Q: What is the target?

A: It is phosphate propanoyltransferase from Bacillota, possibly just one domain of it. The binder is a 65-residue helical minibinder.

Q: The target sequence is: MNNKIIIETSARHIHLRQADLETLFGEGYELTKKKDLSQPGQFACVEKVKVVGPRGEKAMSVLGPVRDYTQIELALTDARSLGLEAPVRGSGDLAGSGACKLVGPKGEVELTEGVIAAKRHIHFSPEDAEAMGIKDRQIVKVEVETNGRSLVFGDVMCRVKDTYATFMHIDTDESNAAGGPKEGTIIVD

The starting binder is: GEAEERFMAGLNGEEKEIVRAMLPMARASAEVEGPAFDINKFMEMFREDEPPKLLRILEEIWNAQ

Where do they meet?

A: On a lysine-rich patch of the target's strands and loops. In the binder's second helix, Ile18 rests on target Lys34 and Val46, Ala21 on Thr32 and Val46, Met25 on Phe25 and Glu47, and Ala28 on Pro105 and Lys106.

In the third helix, binder Met45 touches target Ala59 and makes a backbone hydrogen bond to Lys48. Phe46 lies against target Val46 and Lys48, while Asp49 forms a salt bridge with Lys48 and a hydrogen bond to Ser61. In the following loop, binder Glu50 pairs with target Lys34.

Q: How is each mutant assessed?

A: Against the working design, the best one so far. All structures, and all verdicts on whether binding rises, falls or holds, are computed rather than measured.

Q: True or false: relative to the starting design, A28M is predicted to favor binding.

A: False; it is predicted to disfavor it. Binder Ala28 fits against target Pro105 and Lys106. Methionine offers more hydrophobic surface, but the mutant has no reliable docked position, so there are no contacts to explain the loss. Ala28 stays.

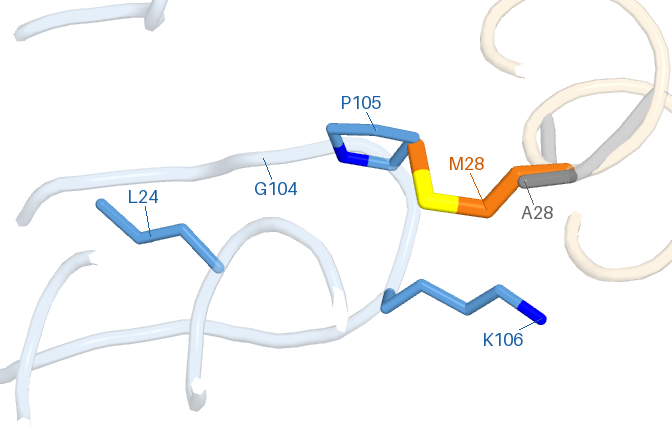
A28M laid onto the earlier design's pose near target Leu24, Gly104, Pro105 and Lys106, with the old side chain gray, the new one orange and target residues blue. Each close-up shows one of several predicted models, with close polar atoms joined by dashes; some don't hold up in repeat predictions, and the text doesn't count them.

Q: Is the E31P mutant predicted to bind more strongly?

A: No, it is predicted to bind far more weakly. Binder Glu31, in the second helix, only grazes target Lys106, and the mutant cannot be placed with confidence. Proline lacks the amide hydrogen used in helical hydrogen bonding, so it may distort this helix as well as remove a negative charge near a lysine.

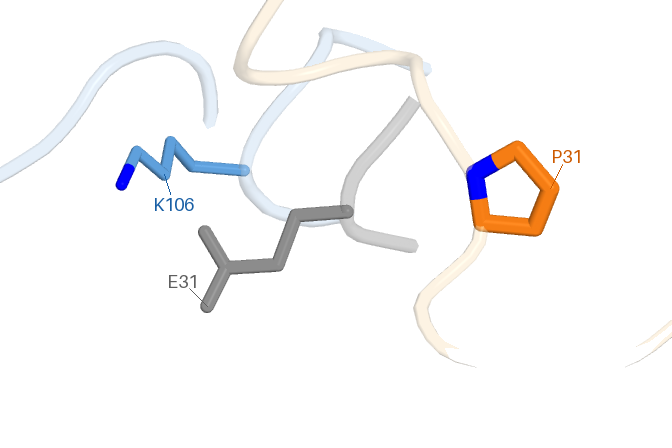
E31P laid onto the earlier design's pose, beside target Lys106.

Q: Does D49E favor binding or disfavor it?

A: The prediction is that it disfavors it. Binder Asp49 engages both Lys48 and Ser61 on the target. Glutamate keeps the charge but adds a methylene, and the modelled complex becomes uncertain. That suggests the reach of the side chain matters here.

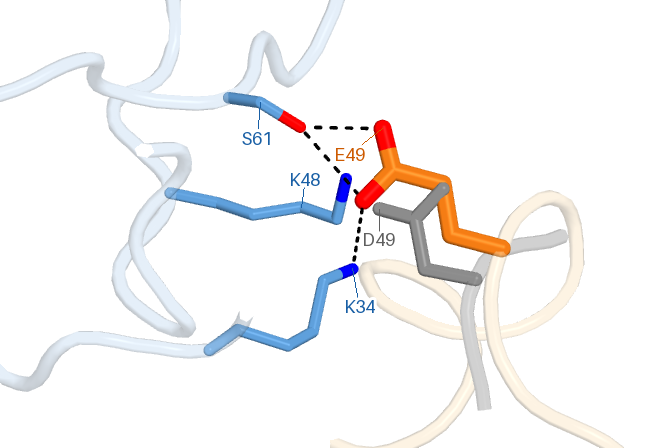
D49E with target Lys34, Lys48 and Ser61.

Q: Is binding impaired by E17R?

A: Not at all; it is predicted to be enhanced. Position 17, in the binder's second helix, only brushes target Thr32 with either side chain, so its own contacts don't explain the gain. Elsewhere, binder Glu48 acquires a salt bridge with target Arg12, which may contribute. This mutant becomes the working design.

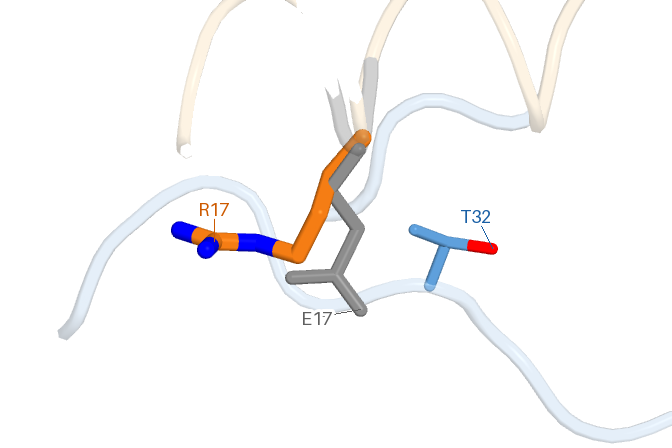
E17R beside target Thr32.

Q: Is S29E likely to make the binder stickier toward the target?

A: No, it is expected to be less sticky. Binder Ser29, also in the second helix, makes glancing contact with target Pro105. With glutamate there, no dependable binding arrangement emerges. A larger, charged group may sit poorly beside the nonpolar proline ring, though that is only an inference.

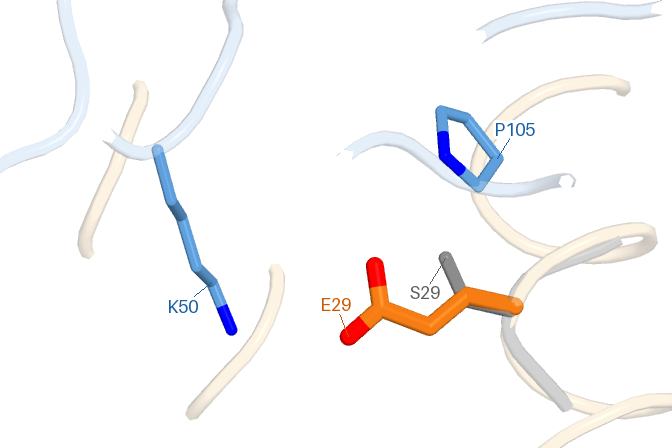
S29E near target Lys50 and Pro105.

Q: True or false: the S29F mutant is predicted to bind less tightly than the working design.

A: True, it is predicted to bind less tightly. Where serine hardly reaches Pro105, phenylalanine presses against target Gly104 and Pro105. However, binder Met25 loses the contact it has with Pro105 in the working design. The added bulk seems to come at the cost of a neighbor's fit.

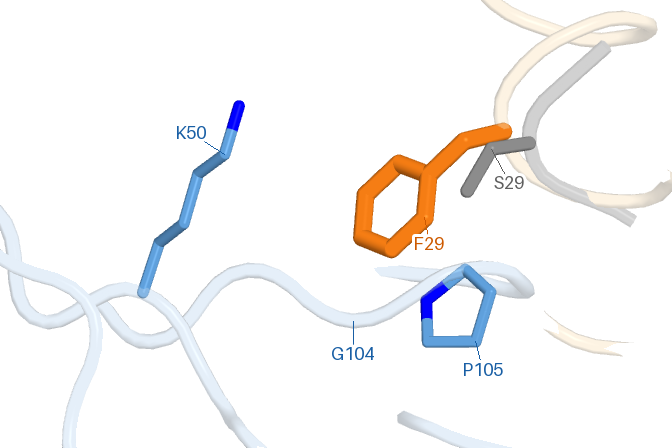
S29F with target Lys50, Gly104 and Pro105.

Q: True or false: relative to the working design, P24K would favor binding.

A: True, and the predicted gain is large. Binder Pro24 has no lasting contact with the target, whereas Lys24 lies against target Tyr29. Binder Met25 also gains contact with target Val46, and Glu31 forms a salt bridge with target Lys106.

Lysine's long aliphatic stem suits an aromatic ring, and removing a proline may let the second helix settle better along the surface. This mutant cannot separate the two effects. The working design now carries E17R+P24K.

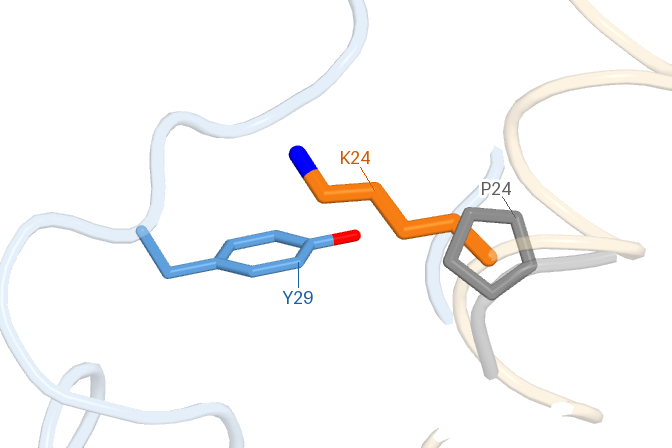
P24K beside target Tyr29.

Q: Is the D49Q mutant predicted to bind more strongly?

A: No, it appears weaker in the prediction. Glutamine hydrogen-bonds to target Lys48 and Ser61 and adds a backbone hydrogen bond to Lys34. But it gives up aspartate's salt bridge and packing with Lys48, and neutral hydrogen bonds apparently don't compensate. Since glutamate also fares worse, this position seems to need both a negative charge and a short side chain.

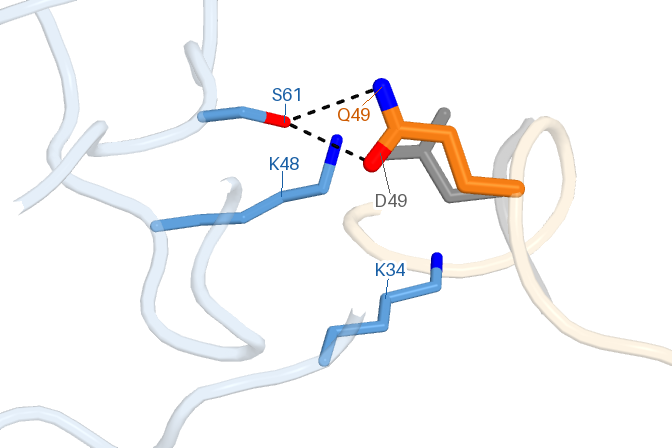
D49Q with target Lys34, Lys48 and Ser61.

Q: Does S29M favor binding or disfavor it?

A: It disfavors it, as computed. Methionine makes fuller contact with target Pro105 than serine does, but binder Met25 comes away from target Val46. Acidic, aromatic and flexible hydrophobic replacements have each fared worse than Ser29, which points to size as the shared problem.

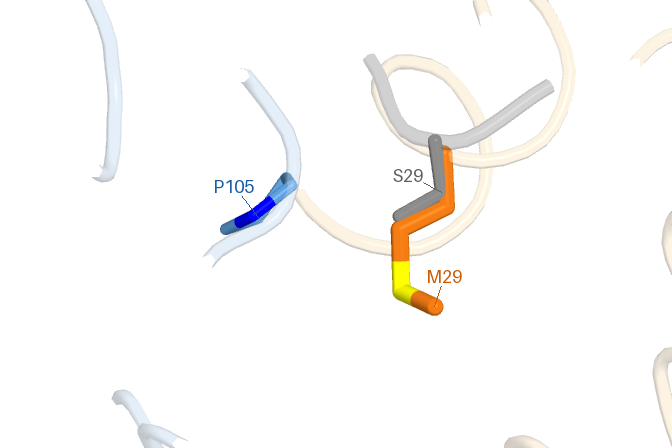
S29M beside target Pro105.

Q: Is binding impaired by I18R+S29K+M45V?

A: Yes, the predicted impairment is severe. Binder Arg18 still rests on target Lys34 and Val46, and Lys29 reaches Pro105. Val45 keeps the backbone hydrogen bond to target Lys48 and the contact with Ala59, but packs against Lys48 where methionine touches Lys50.

The clearest losses lie elsewhere. Binder Glu48 parts from target Arg12, Asp49 from Ser61, and Glu50 from Lys34. Two added positive charges facing a lysine-rich surface could unsettle this network, but no single mutation can be blamed.

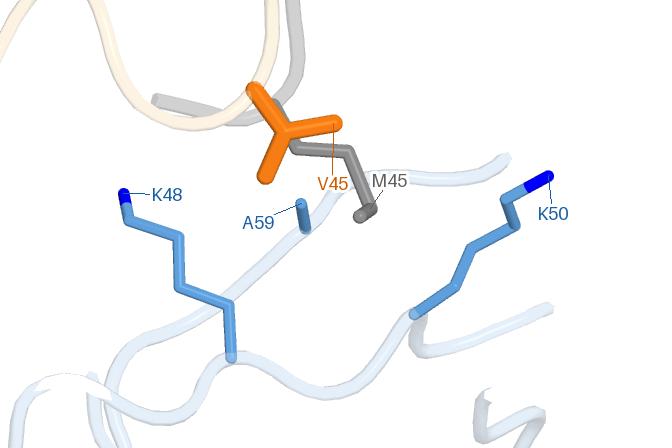
M45V with target Lys48, Lys50 and Ala59.

Q: Is M45W+F46H+E48K likely to make the binder stickier?

A: No, it is expected to be far less sticky. In the working design, binder Met45 and Phe46 both engage target Lys48, and Glu48 pairs with target Arg12. The mutant has no trustworthy pose. Tryptophan adds bulk, histidine makes a hydrophobic contact more polar, and lysine reverses a paired charge. Any of these could disturb how the third helix sits.

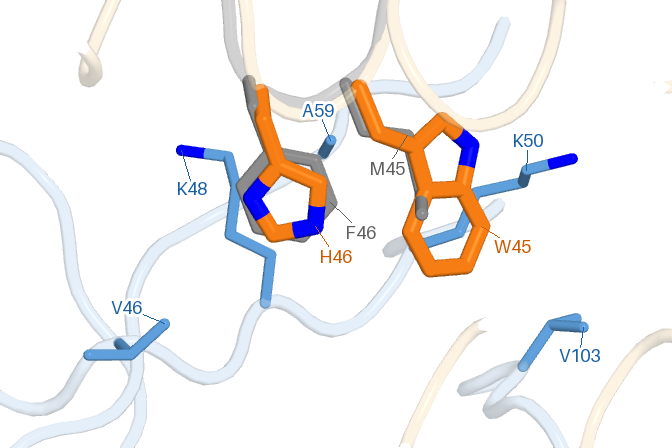
M45W and F46H near target Val46, Lys48, Lys50, Ala59 and Val103.

Q: True or false: the E50Y mutant binds less tightly than the working design.

A: True, according to the prediction. Binder Glu50 forms a salt bridge with target Lys34, while tyrosine merely leans on that lysine. Neighboring Asp49 also loses its packing against target Lys48. An aromatic ring seems a poor exchange for the charge pair in this loop.

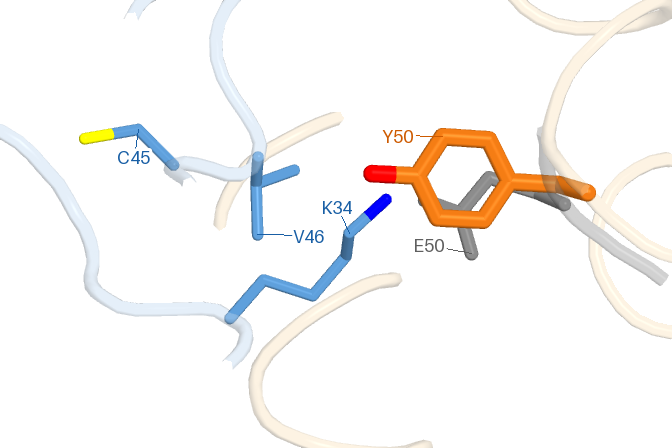
E50Y with target Lys34, Cys45 and Val46.

Q: True or false: relative to the working design, R17E+M25I+A28M would favor binding.

A: True, binding is predicted to improve. Position 17 returns to glutamate and gives up its faint contacts with target Thr32 and Lys33. Binder Ile25 keeps target Glu47 and Pro105 but no longer reaches Phe25 or Val46. Met28 retains Pro105 and Lys106 and extends to target Phe25 and Tyr29. Binder Asp49 loses some packing against target Lys48.

Q: How does that square with A28M on its own?

A: Its surroundings differ, with Lys24 and Ile25 now present. Plausibly the shorter isoleucine leaves room for Met28 to cover the target's aromatic rings, though the gain can't be assigned to one mutation. All three are kept, so the working design is the starting sequence with P24K+M25I+A28M.

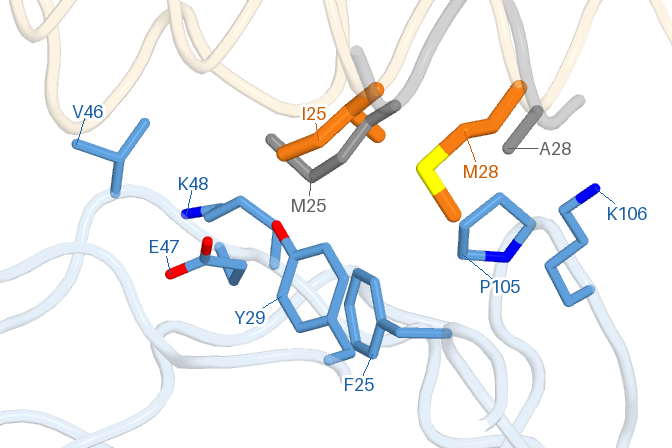
M25I and A28M with target Phe25, Tyr29, Val46, Glu47, Lys48, Pro105 and Lys106.

Q: Is the F46M mutant predicted to bind more strongly?

A: No, it is predicted to bind more weakly. Methionine touches the same target residues as phenylalanine, Val46 and Lys48, and binder Glu48 even gains a salt bridge with target Lys48. The contacts therefore don't explain the drop. Perhaps a flat, rigid ring fills this spot better than a flexible chain.

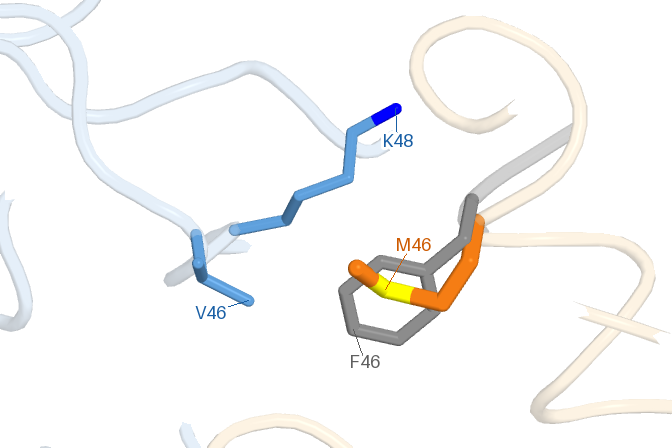
F46M with target Val46 and Lys48.

Q: Does E48R favor binding or disfavor it?

A: It is predicted to disfavor it. In the working design, binder Glu48 forms salt bridges with target Arg12 and Lys58. Arginine forfeits both and puts a positive charge close to Arg12, where repulsion is likely. Binder Met45 also trades its backbone hydrogen bond to target Lys48 for a packing contact.

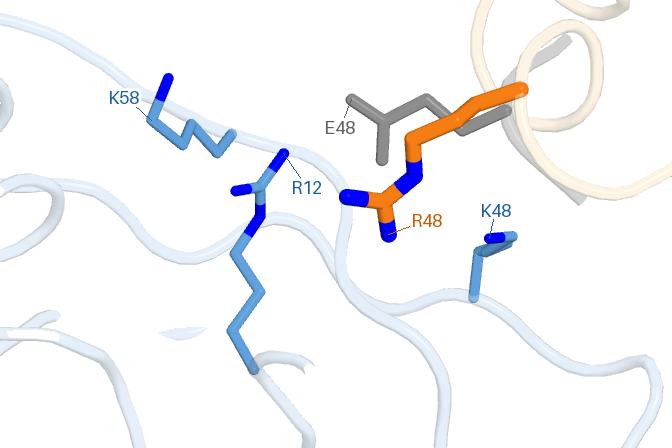
E48R with target Arg12, Lys48 and Lys58.

Q: Is binding impaired by A3V+E14K+E17R?

A: Yes, heavily impaired in the prediction. Binder Ala3, in the first helix, and Glu14 and Glu17, in the second, have no persistent target contacts, yet the mutant cannot be docked convincingly. Two charge reversals near target Lys33 and Lys34 may cause repulsion, or valine may affect the fold. E17R alone was predicted to help an earlier design, so the combination or its setting probably matters.

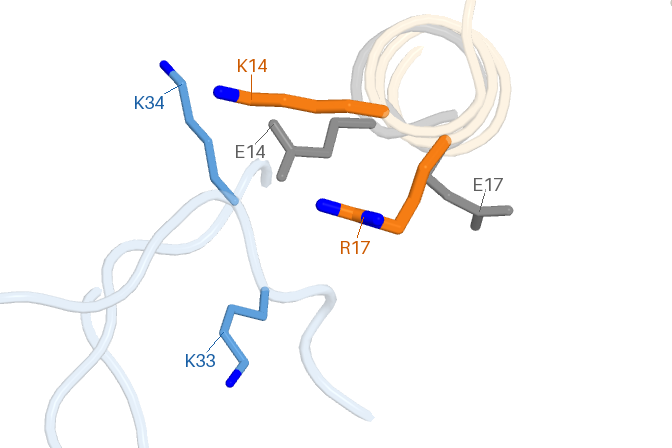
E17R and E14K near target Lys33 and Lys34.

Q: Is E60R likely to make the binder stickier?

A: No, predicted binding is about unchanged. Position 60 lies in the binder's fourth helix, and neither side chain makes steady contact with the target. A charge reversal seems tolerated this far from the interface. The working design keeps Glu60.

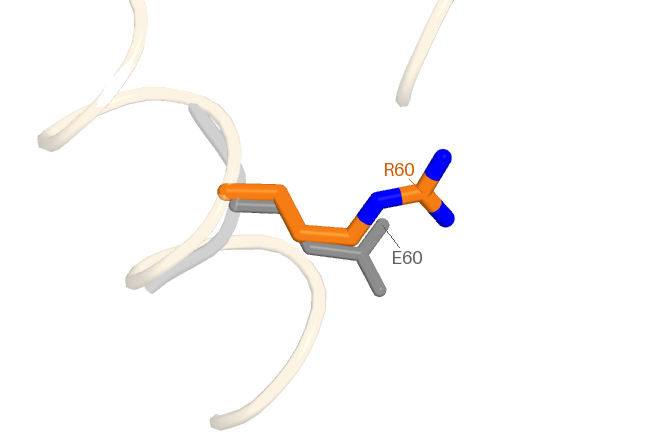
E60R, with no target residue close enough to be drawn.

Q: Which design comes out best overall?

A: The one carrying P24K+M25I+A28M. It is predicted to bind far better than the start, with a confidently modelled interface.

Its sequence is: GEAEERFMAGLNGEEKEIVRAMLKIARMSAEVEGPAFDINKFMEMFREDEPPKLLRILEEIWNAQ

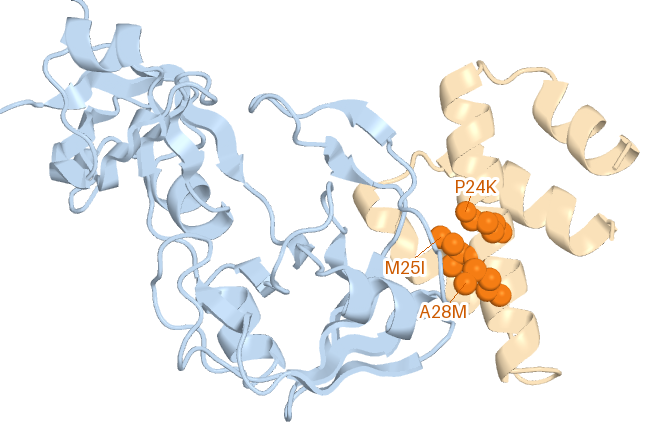
The whole final complex, with the target pale blue, the binder pale orange and the side chains that differ from the start as orange spheres.

Q: What does this target want from a binder?

A: The predictions favor hydrophobic packing flanked by well-placed acids. In the binder's second helix, Ile18 and Ala21 cover target Val46 and its neighbors, and Lys24 lays a long side chain against target Tyr29. Compact Ile25 and longer Met28 together span target Phe25, Tyr29, Glu47, Pro105 and Lys106. In the third helix, Met45 holds a backbone hydrogen bond to target Lys48, and position 46 does better with phenylalanine than methionine.

The binder's acids meet the target's basic residues: Glu31 with Lys106, Glu48 with Arg12 and Lys58, Asp49 with Lys48, and Glu50 with Lys34. Position 49 favors the short aspartate, which also hydrogen-bonds to target Ser61.

The predictions argue against proline at binder positions 24 and 31, enlarging Ser29, replacing those paired acids, and adding several positive charges facing the target's lysines. They also favor judging neighbors together, since Met28 fares poorly alone but belongs to the best design alongside Lys24 and Ile25.